The target is a DUF4387 domain-containing protein, and the chain modelled here may be just one domain of it.

Target sequence: MVKLKDIVKIVRSKNAGPFKLTIDLFFDDKDKYLLVKNSKTITKRKIAKIYRIPEENVEGIFFVDNVLGIKITIIKKTASDEIYATDVYGAQQHIPIMDLTIQP

The site combines helical residues, including I7, D31, K32, L34, L35 and N38, with loop residues such as K40 and the two ends of the chain, M1 and P104. The binder is a nanobody, numbered sequentially along its chain rather than by an antibody scheme.

Starting nanobody: DVQLVESGGGLVQPGGSLRLSCAASESIAGFPFVAWYRQGPGEQRELVAVIVGKTFTSYADSVKGRFTISRDNAKNMVYLLMSNLRPEDTAVYYCNRGYDSPWGQGTQVTVSS

Computed backbone of the complex, before any changes:
Amino acid sequence: MVKLKDIVKIVRSKNAGPFKLTIDLFFDDKDKYLLVKNSKTITKRKIAKIYRIPEENVEGIFFVDNVLGIKITIIKKTASDEIYATDVYGAQQHIPIMDLTIQP
Amino acid sequence: DVQLVESGGGLVQPGGSLRLSCAASESIAGFPFVAWYRQGPGEQRELVAVIVGKTFTSYADSVKGRFTISRDNAKNMVYLLMSNLRPEDTAVYYCNRGYDSPWGQGTQVTVSS
């Protein structure tokens, strides 16, 4: 079974202001990038399911062919999550996506 | 569409080996990946092995250490070398280049004492 963590080169997450989280995926190999892009591994529905959010809160998924990159933007809409935002997930909010299984 | 044709299946005893072949009707050098799948009786088709580019390979847990996928771009061939075969490996095996590509006829592998 091929998981995203086994094929991606760099994965980063960061807050984009108080209401958005961005996740960036970069590949160092065009074939690996195209495997992920063309297998429908990264979709709004799958991202929403993993992060347990409404699909509408996955603002966008952008495939940037010339840099072999994928940008995922998630909208955080509730202030109640702020009390618990200082846990392990604060700097490592990309961890849930790393276990995605690639289905070629 | 590129046609992929599977061959090399047959009847083999437990513990035996087979090499499956996947022949392409045109160059595979431009394929980012090729994968082998199998479908047992009454089961859904499952991914067995994938080769990405020339060298990155991955396998289903049930076949790790027993199966090897490889590609030969010069011959337009992809192979699945199966060793230490078990009765649960009995299935029709298919190769495919991606989610929207048409499936071939497959090649039957039967592992029976």

Initially, the nanobody's CDR1 residues P32 and F33 cover target D31, L34, L35 and P104. In CDR2, V52 and F56 rest against the helices while S58 reaches the N-terminus. Framework residues Y37 and L47 meet target P104, and Y99 in CDR3 lies against N38 and K40.

All structures and binding effects described here are computed, not measured. Each design is compared with the parent sequence, meaning the best one so far.

## Design 1: F33Y+G53A

The pair F33Y+G53A is predicted to bind far worse. In the parent, binder F33 touches target L35 and P104, and G53 grazes D31. The mutant has no reliable modelled pose, so this design alone cannot say whether the added hydroxyl, the added methyl or their combination is responsible.

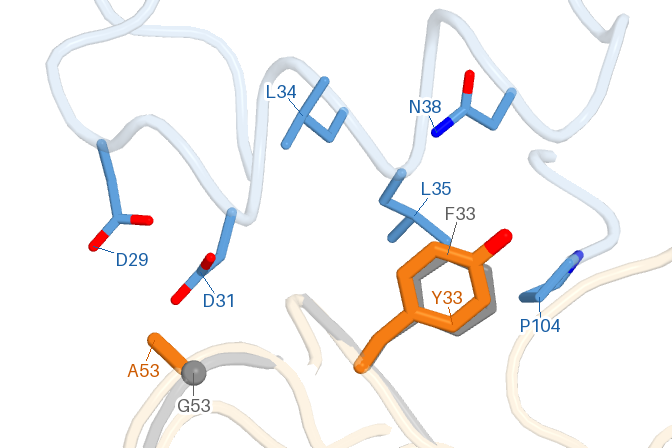
F33Y+G53A near target D31, L35 and P104, with old side chains in gray, new ones in orange and target residues in blue. Here and below, any dashes link polar atoms that lie close in one sampled model; only those that persist from model to model count as bonds in the text.

## Design 2: F33Y

On its own, F33Y is predicted to bind better. Tyrosine keeps the ring's contacts with target L35 and P104. Its hydroxyl may suit the polar surroundings, though no new hydrogen bond appears to explain the gain. F33Y enters the parent sequence, and suspicion for the previous result shifts to G53A.

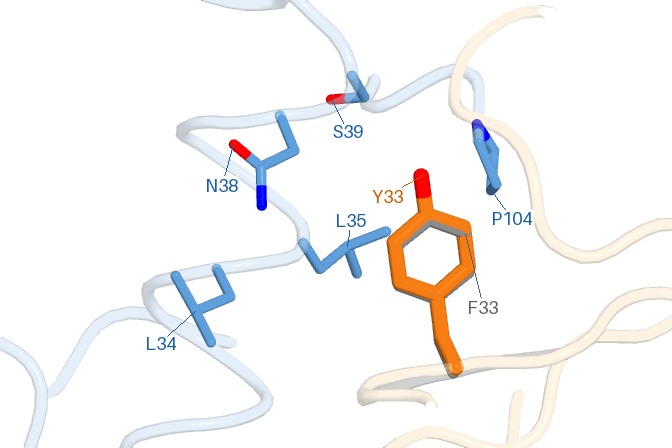
F33Y beside target L34, L35, N38, S39 and P104.

## Design 3: Y99R

Predicted binding improves with Y99R in CDR3. The tyrosine lay against target N38 and hydrogen-bonded to it, whereas arginine contacts S39 and bonds to its backbone. A long, flexible hydrogen-bond donor may fit this edge of the site well enough to offset the nearby positive charge of target K46. Y99R is carried forward.

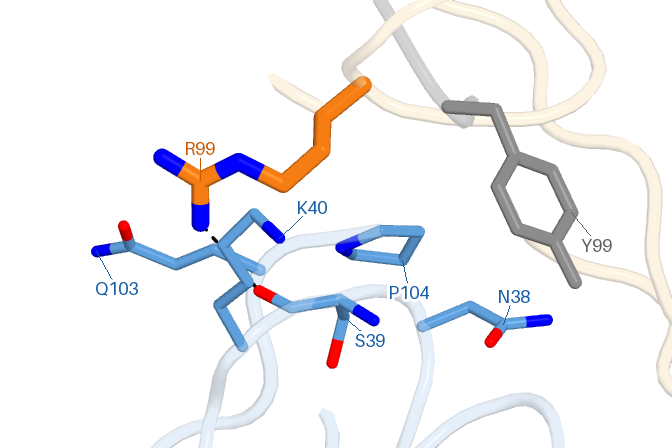
Y99R with target N38, S39, K40, Q103 and P104.

## Design 4: Y33L

Y33L makes predicted binding far worse, and the nanobody can no longer be placed with confidence. Leucine is hydrophobic, but it is shorter than tyrosine and lacks a flat face. The contact with target L35 and P104 seems to need an aromatic ring's shape. The parent keeps Y33.

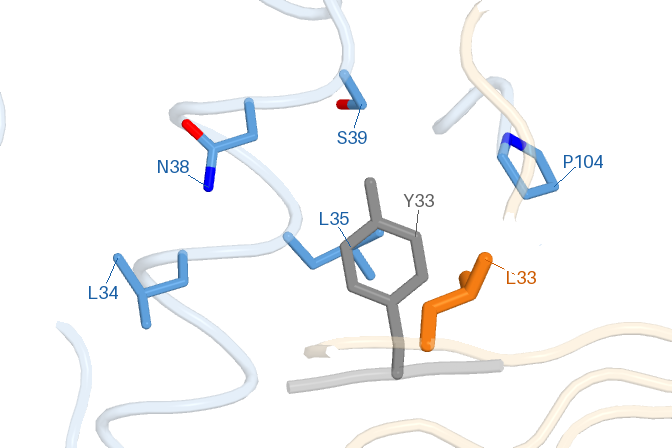
Y33L near target L34, L35, N38, S39 and P104.

## Design 5: Y33E+V50I

With Y33E+V50I, the nanobody is predicted to bind far worse. Both parent residues touch target P104, and Y33 also covers L35; the mutant yields no dependable pose. Putting a carboxylate against these nonpolar partners is a plausible cause, but the extra bulk at position 50 cannot be judged separately.

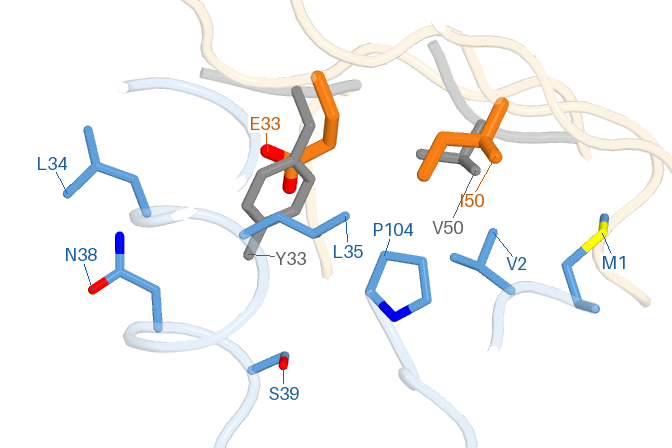
Y33E+V50I with target residues including M1, V2, L35 and P104.

## Design 6: P32H

The CDR1 mutation P32H is predicted to bind worse. Histidine retains proline's contacts with target D31 and L34 and even adds a hydrogen bond to D31, so the contacts do not explain the decline. Proline's rigid ring may help hold the loop in shape, and it stays in the parent.

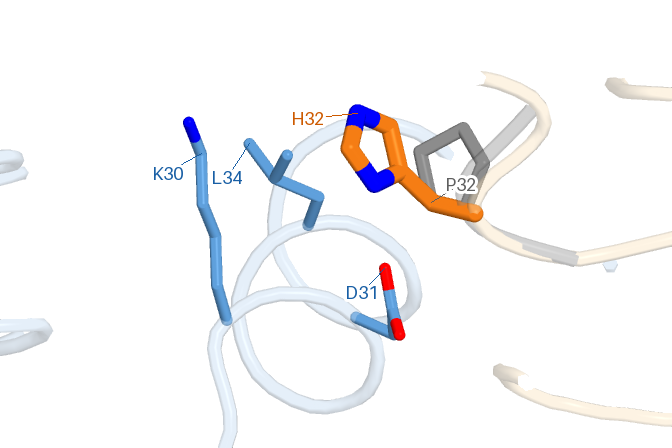
P32H beside target K30, D31 and L34.

## Design 7: G53A

For G53A, the prediction is far worse binding. Glycine only brushes target D31, while alanine presses against it, and binder F56 picks up a contact with target V2. More contact is not necessarily a better fit: the methyl may crowd D31, or CDR2 may need a backbone conformation that favors glycine. This supports G53A as the problem in design 1.

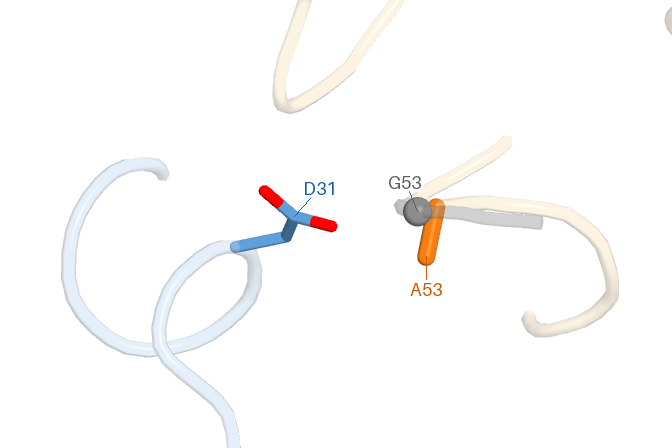
G53A next to target D31.

## Design 8: S58P

S58P leaves predicted binding about the same. The serine in CDR2 hydrogen-bonds to the backbone of target M1, and proline gives this up for a nonpolar contact with V2. Either the two interactions are of similar value or neither matters much. The parent retains S58.

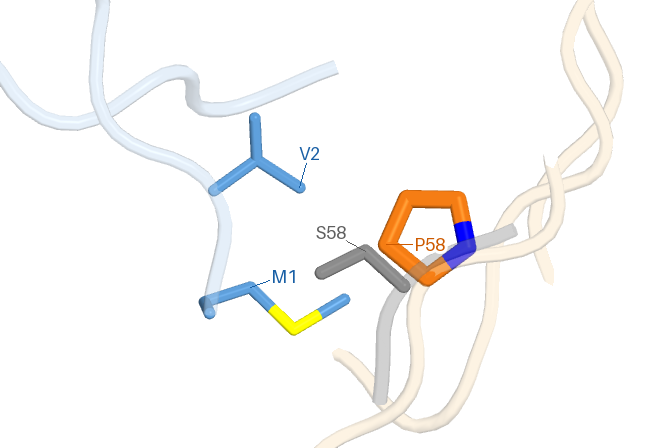
S58P beside target M1 and V2.

## Design 9: P32R+S58I

Combining P32R+S58I gives far worse predicted binding. No trustworthy pose remains to compare with the parent, where P32 meets target D31 and L34 and S58 bonds to M1. Arginine might seem a natural partner for D31, but the result echoes the earlier cost of replacing P32. S58I could also contribute.

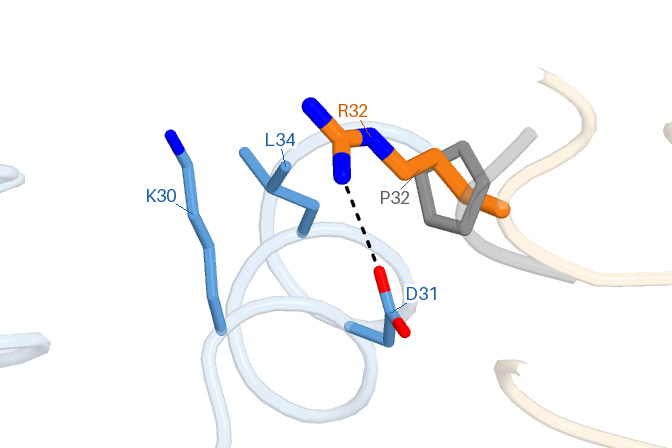
The P32R mutation near target K30, D31 and L34.

## Design 10: D100N+S101A

The CDR3 pair D100N+S101A is predicted to bind better. D100 only skims target K40, N100 skims N38 and K40, and position 101 has no lasting contact in either form. Elsewhere, binder R99 leaves target S39 and gains P104, and binder Y59 forms a backbone-to-backbone hydrogen bond with M1.

The benefit may therefore be indirect, through how CDR3 and the whole nanobody settle. Neither mutation can be credited alone, and both join the parent sequence.

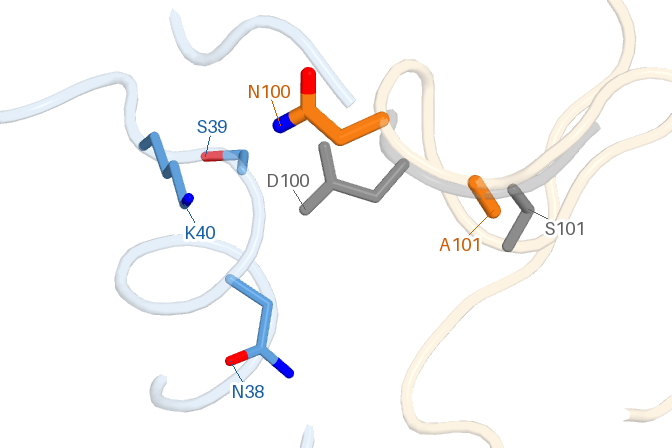
D100N+S101A with target N38, S39 and K40.

## Design 11: A35V

Predicted binding is essentially unchanged by A35V in CDR1. Valine reaches target P104, which alanine does not steadily touch. However, binder V50 loses its own contact with P104, and Y59 loses its bond to M1. The larger residue seems to redistribute contacts without a net gain, and it is not kept.

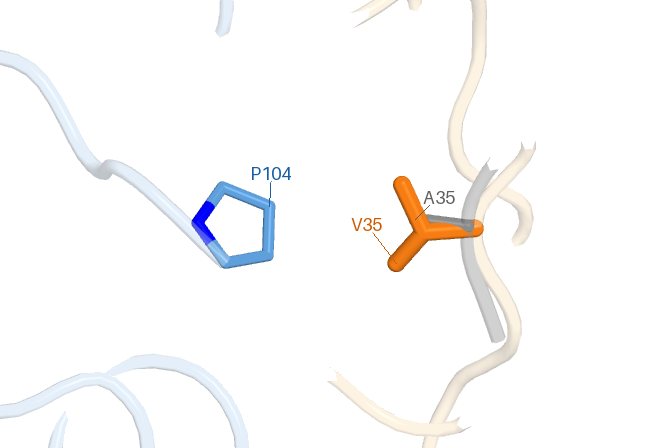
A35V next to target P104.

## Design 12: R99N

R99N is predicted to bind worse. In the current parent, arginine lies against target Q103 and P104, whereas the shorter asparagine contacts N38. The hydrogen bonds from binder S58 and Y59 to target M1 also disappear. Polarity alone apparently cannot replace arginine's reach toward the C-terminus.

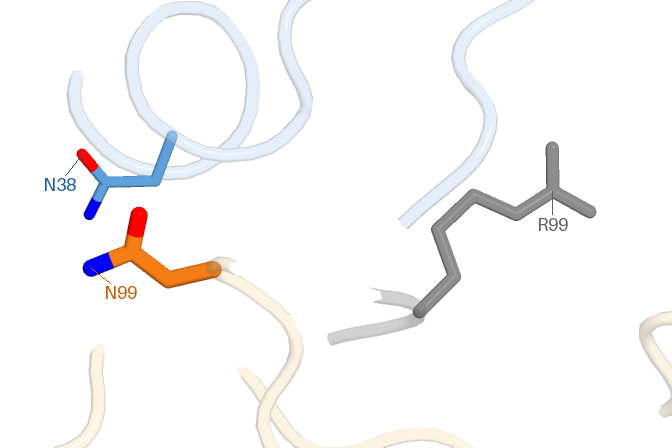
R99N near target N38, with the old binder laid onto the new pose.

## Design 13: F56W+N100D

Together, F56W+N100D are predicted to bind about as well as the parent. Tryptophan keeps phenylalanine's contacts with target I7 and K32 and extends to V2 and D6. The restored aspartate forms a salt bridge with K40, which asparagine only grazed.

These additions look attractive, but exposed salt bridges often gain little over contact with water. The two mutations could also offset each other, and neither is adopted.

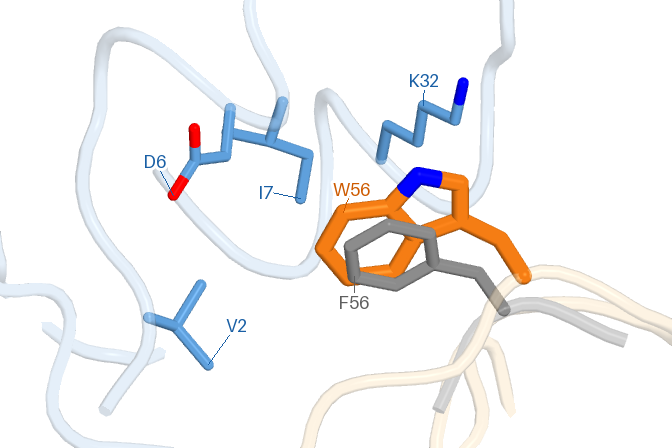
The F56W mutation with target V2, D6, I7 and K32.

## Design 14: R99T

With R99T, predicted binding is worse. Threonine hardly reaches target Q103 and P104, against which arginine rests, and binder S58 loses its bond to M1. As with asparagine, a small polar side chain seems too short for this position.

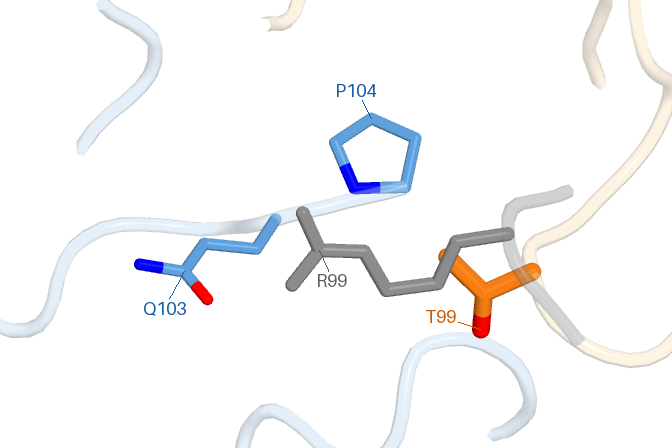
R99T beside target Q103 and P104.

## Design 15: S58V+Y59V

S58V+Y59V makes little difference to predicted binding. Both hydrogen bonds to the backbone of target M1 are lost, and V59 only brushes that residue. In exchange, V58 lies against M1 and V2, and binder A60 also meets M1. The N-terminus appears to accept nonpolar contact in place of hydrogen bonds. The parent is unchanged.

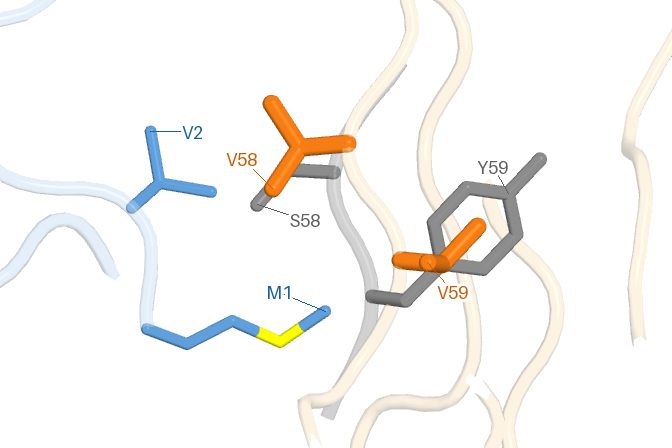
S58V+Y59V beside target M1 and V2.

## Design 16: R99L

The nanobody carrying R99L is predicted to bind worse. Leucine makes no persistent contact with the target, giving up Q103 and P104, and the bond from binder S58 to M1 is again absent. A hydrophobic side chain does not seem to substitute for arginine's length and charged tip.

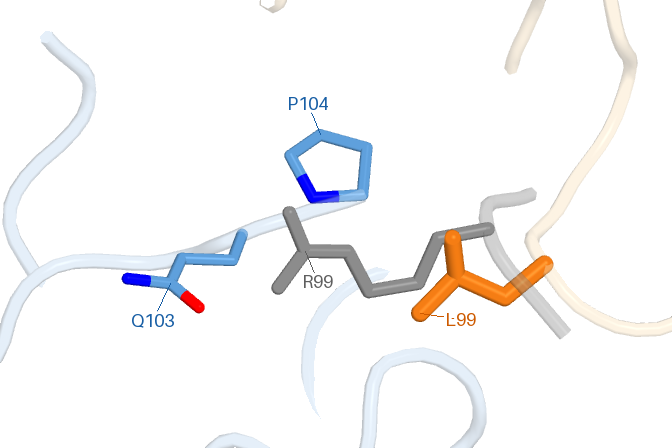
R99L with target Q103 and P104.

## Design 17: R99I

R99I is also predicted to bind worse. Isoleucine does touch the target, but at S39 and K40 instead of Q103 and P104, and binder S58 and Y59 both lose their bonds to M1. Because design 15 tolerates losing those bonds, the missing C-terminal contact is the likelier common weakness of these arginine replacements.

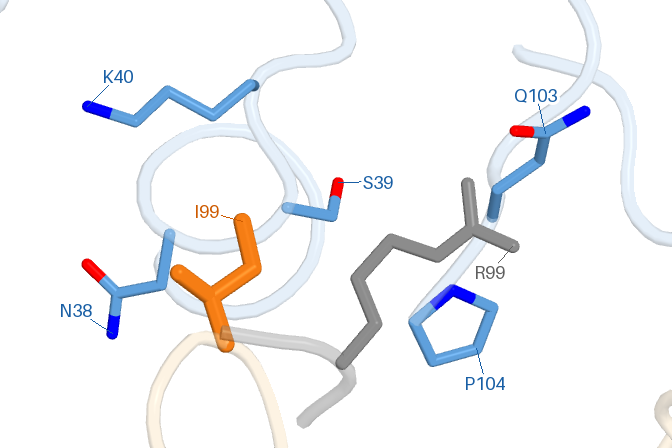
R99I among target N38, S39, K40, Q103 and P104.

## Design 18: G53Q

Predicted binding becomes far worse with G53Q. Glutamine presses on target D31 where glycine scarcely touches it, and binder S58 loses its bond to M1. A small nonpolar side chain and a longer polar one have now both been costly, suggesting that this position needs glycine's small size or backbone freedom.

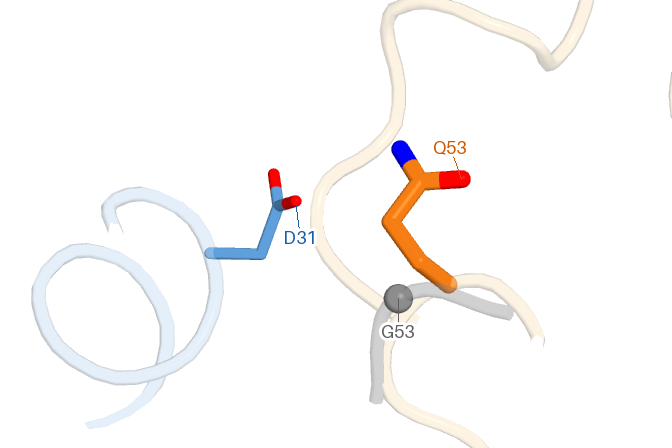
G53Q next to target D31.

## Design 19: S58V

Alone, S58V is predicted to bind much like the parent. Valine trades serine's hydrogen bond to target M1 for contact with V2, and binder Y59 loses its bond to M1 too. As with proline, the exchange appears roughly even, so S58 stays.

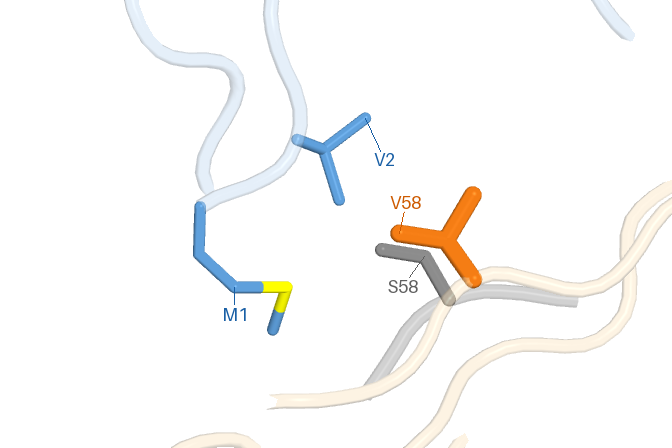
S58V beside target M1 and V2.

## What the target wants from a binder

The best sequence overall is design 10, which carries F33Y+Y99R+D100N+S101A. It is predicted to bind far better than the starting nanobody, although confidence in its modelled interface is only moderate.

Final nanobody: DVQLVESGGGLVQPGGSLRLSCAASESIAGFPYVAWYRQGPGEQRELVAVIVGKTFTSYADSVKGRFTISRDNAKNMVYLLMSNLRPEDTAVYYCNRGRNAPWGQGTQVTVSS

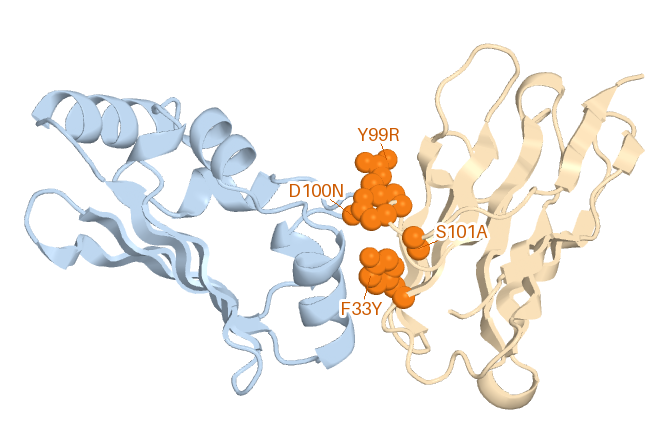
The final complex, with the target in pale blue, the binder in pale orange and side chains that differ from the start as orange spheres.

The predictions favor an aromatic residue at binder position 33, preferably tyrosine, against target L35 and P104. Binder Y37, L47 and V50 also gather around P104, with Y37 bonding to its backbone, while V52 and F56 cover the helical surface around D31, K32, L35 and I7. Near target D31, the preference is for proline at position 32 and glycine at 53, probably for their shape and backbone properties.

In CDR3, the predictions favor a long arginine at 99 reaching target Q103 and P104, supported by the N100 and A101 pair. Position 58 is more permissive, accepting serine, proline or valine beside the target's N-terminus.

The changes to avoid, on this computed evidence, are removing the ring at 33, replacing P32, adding a side chain at 53 and shortening R99. An extra hydrogen bond, salt bridge or nonpolar contact is not in itself a sign of better predicted binding.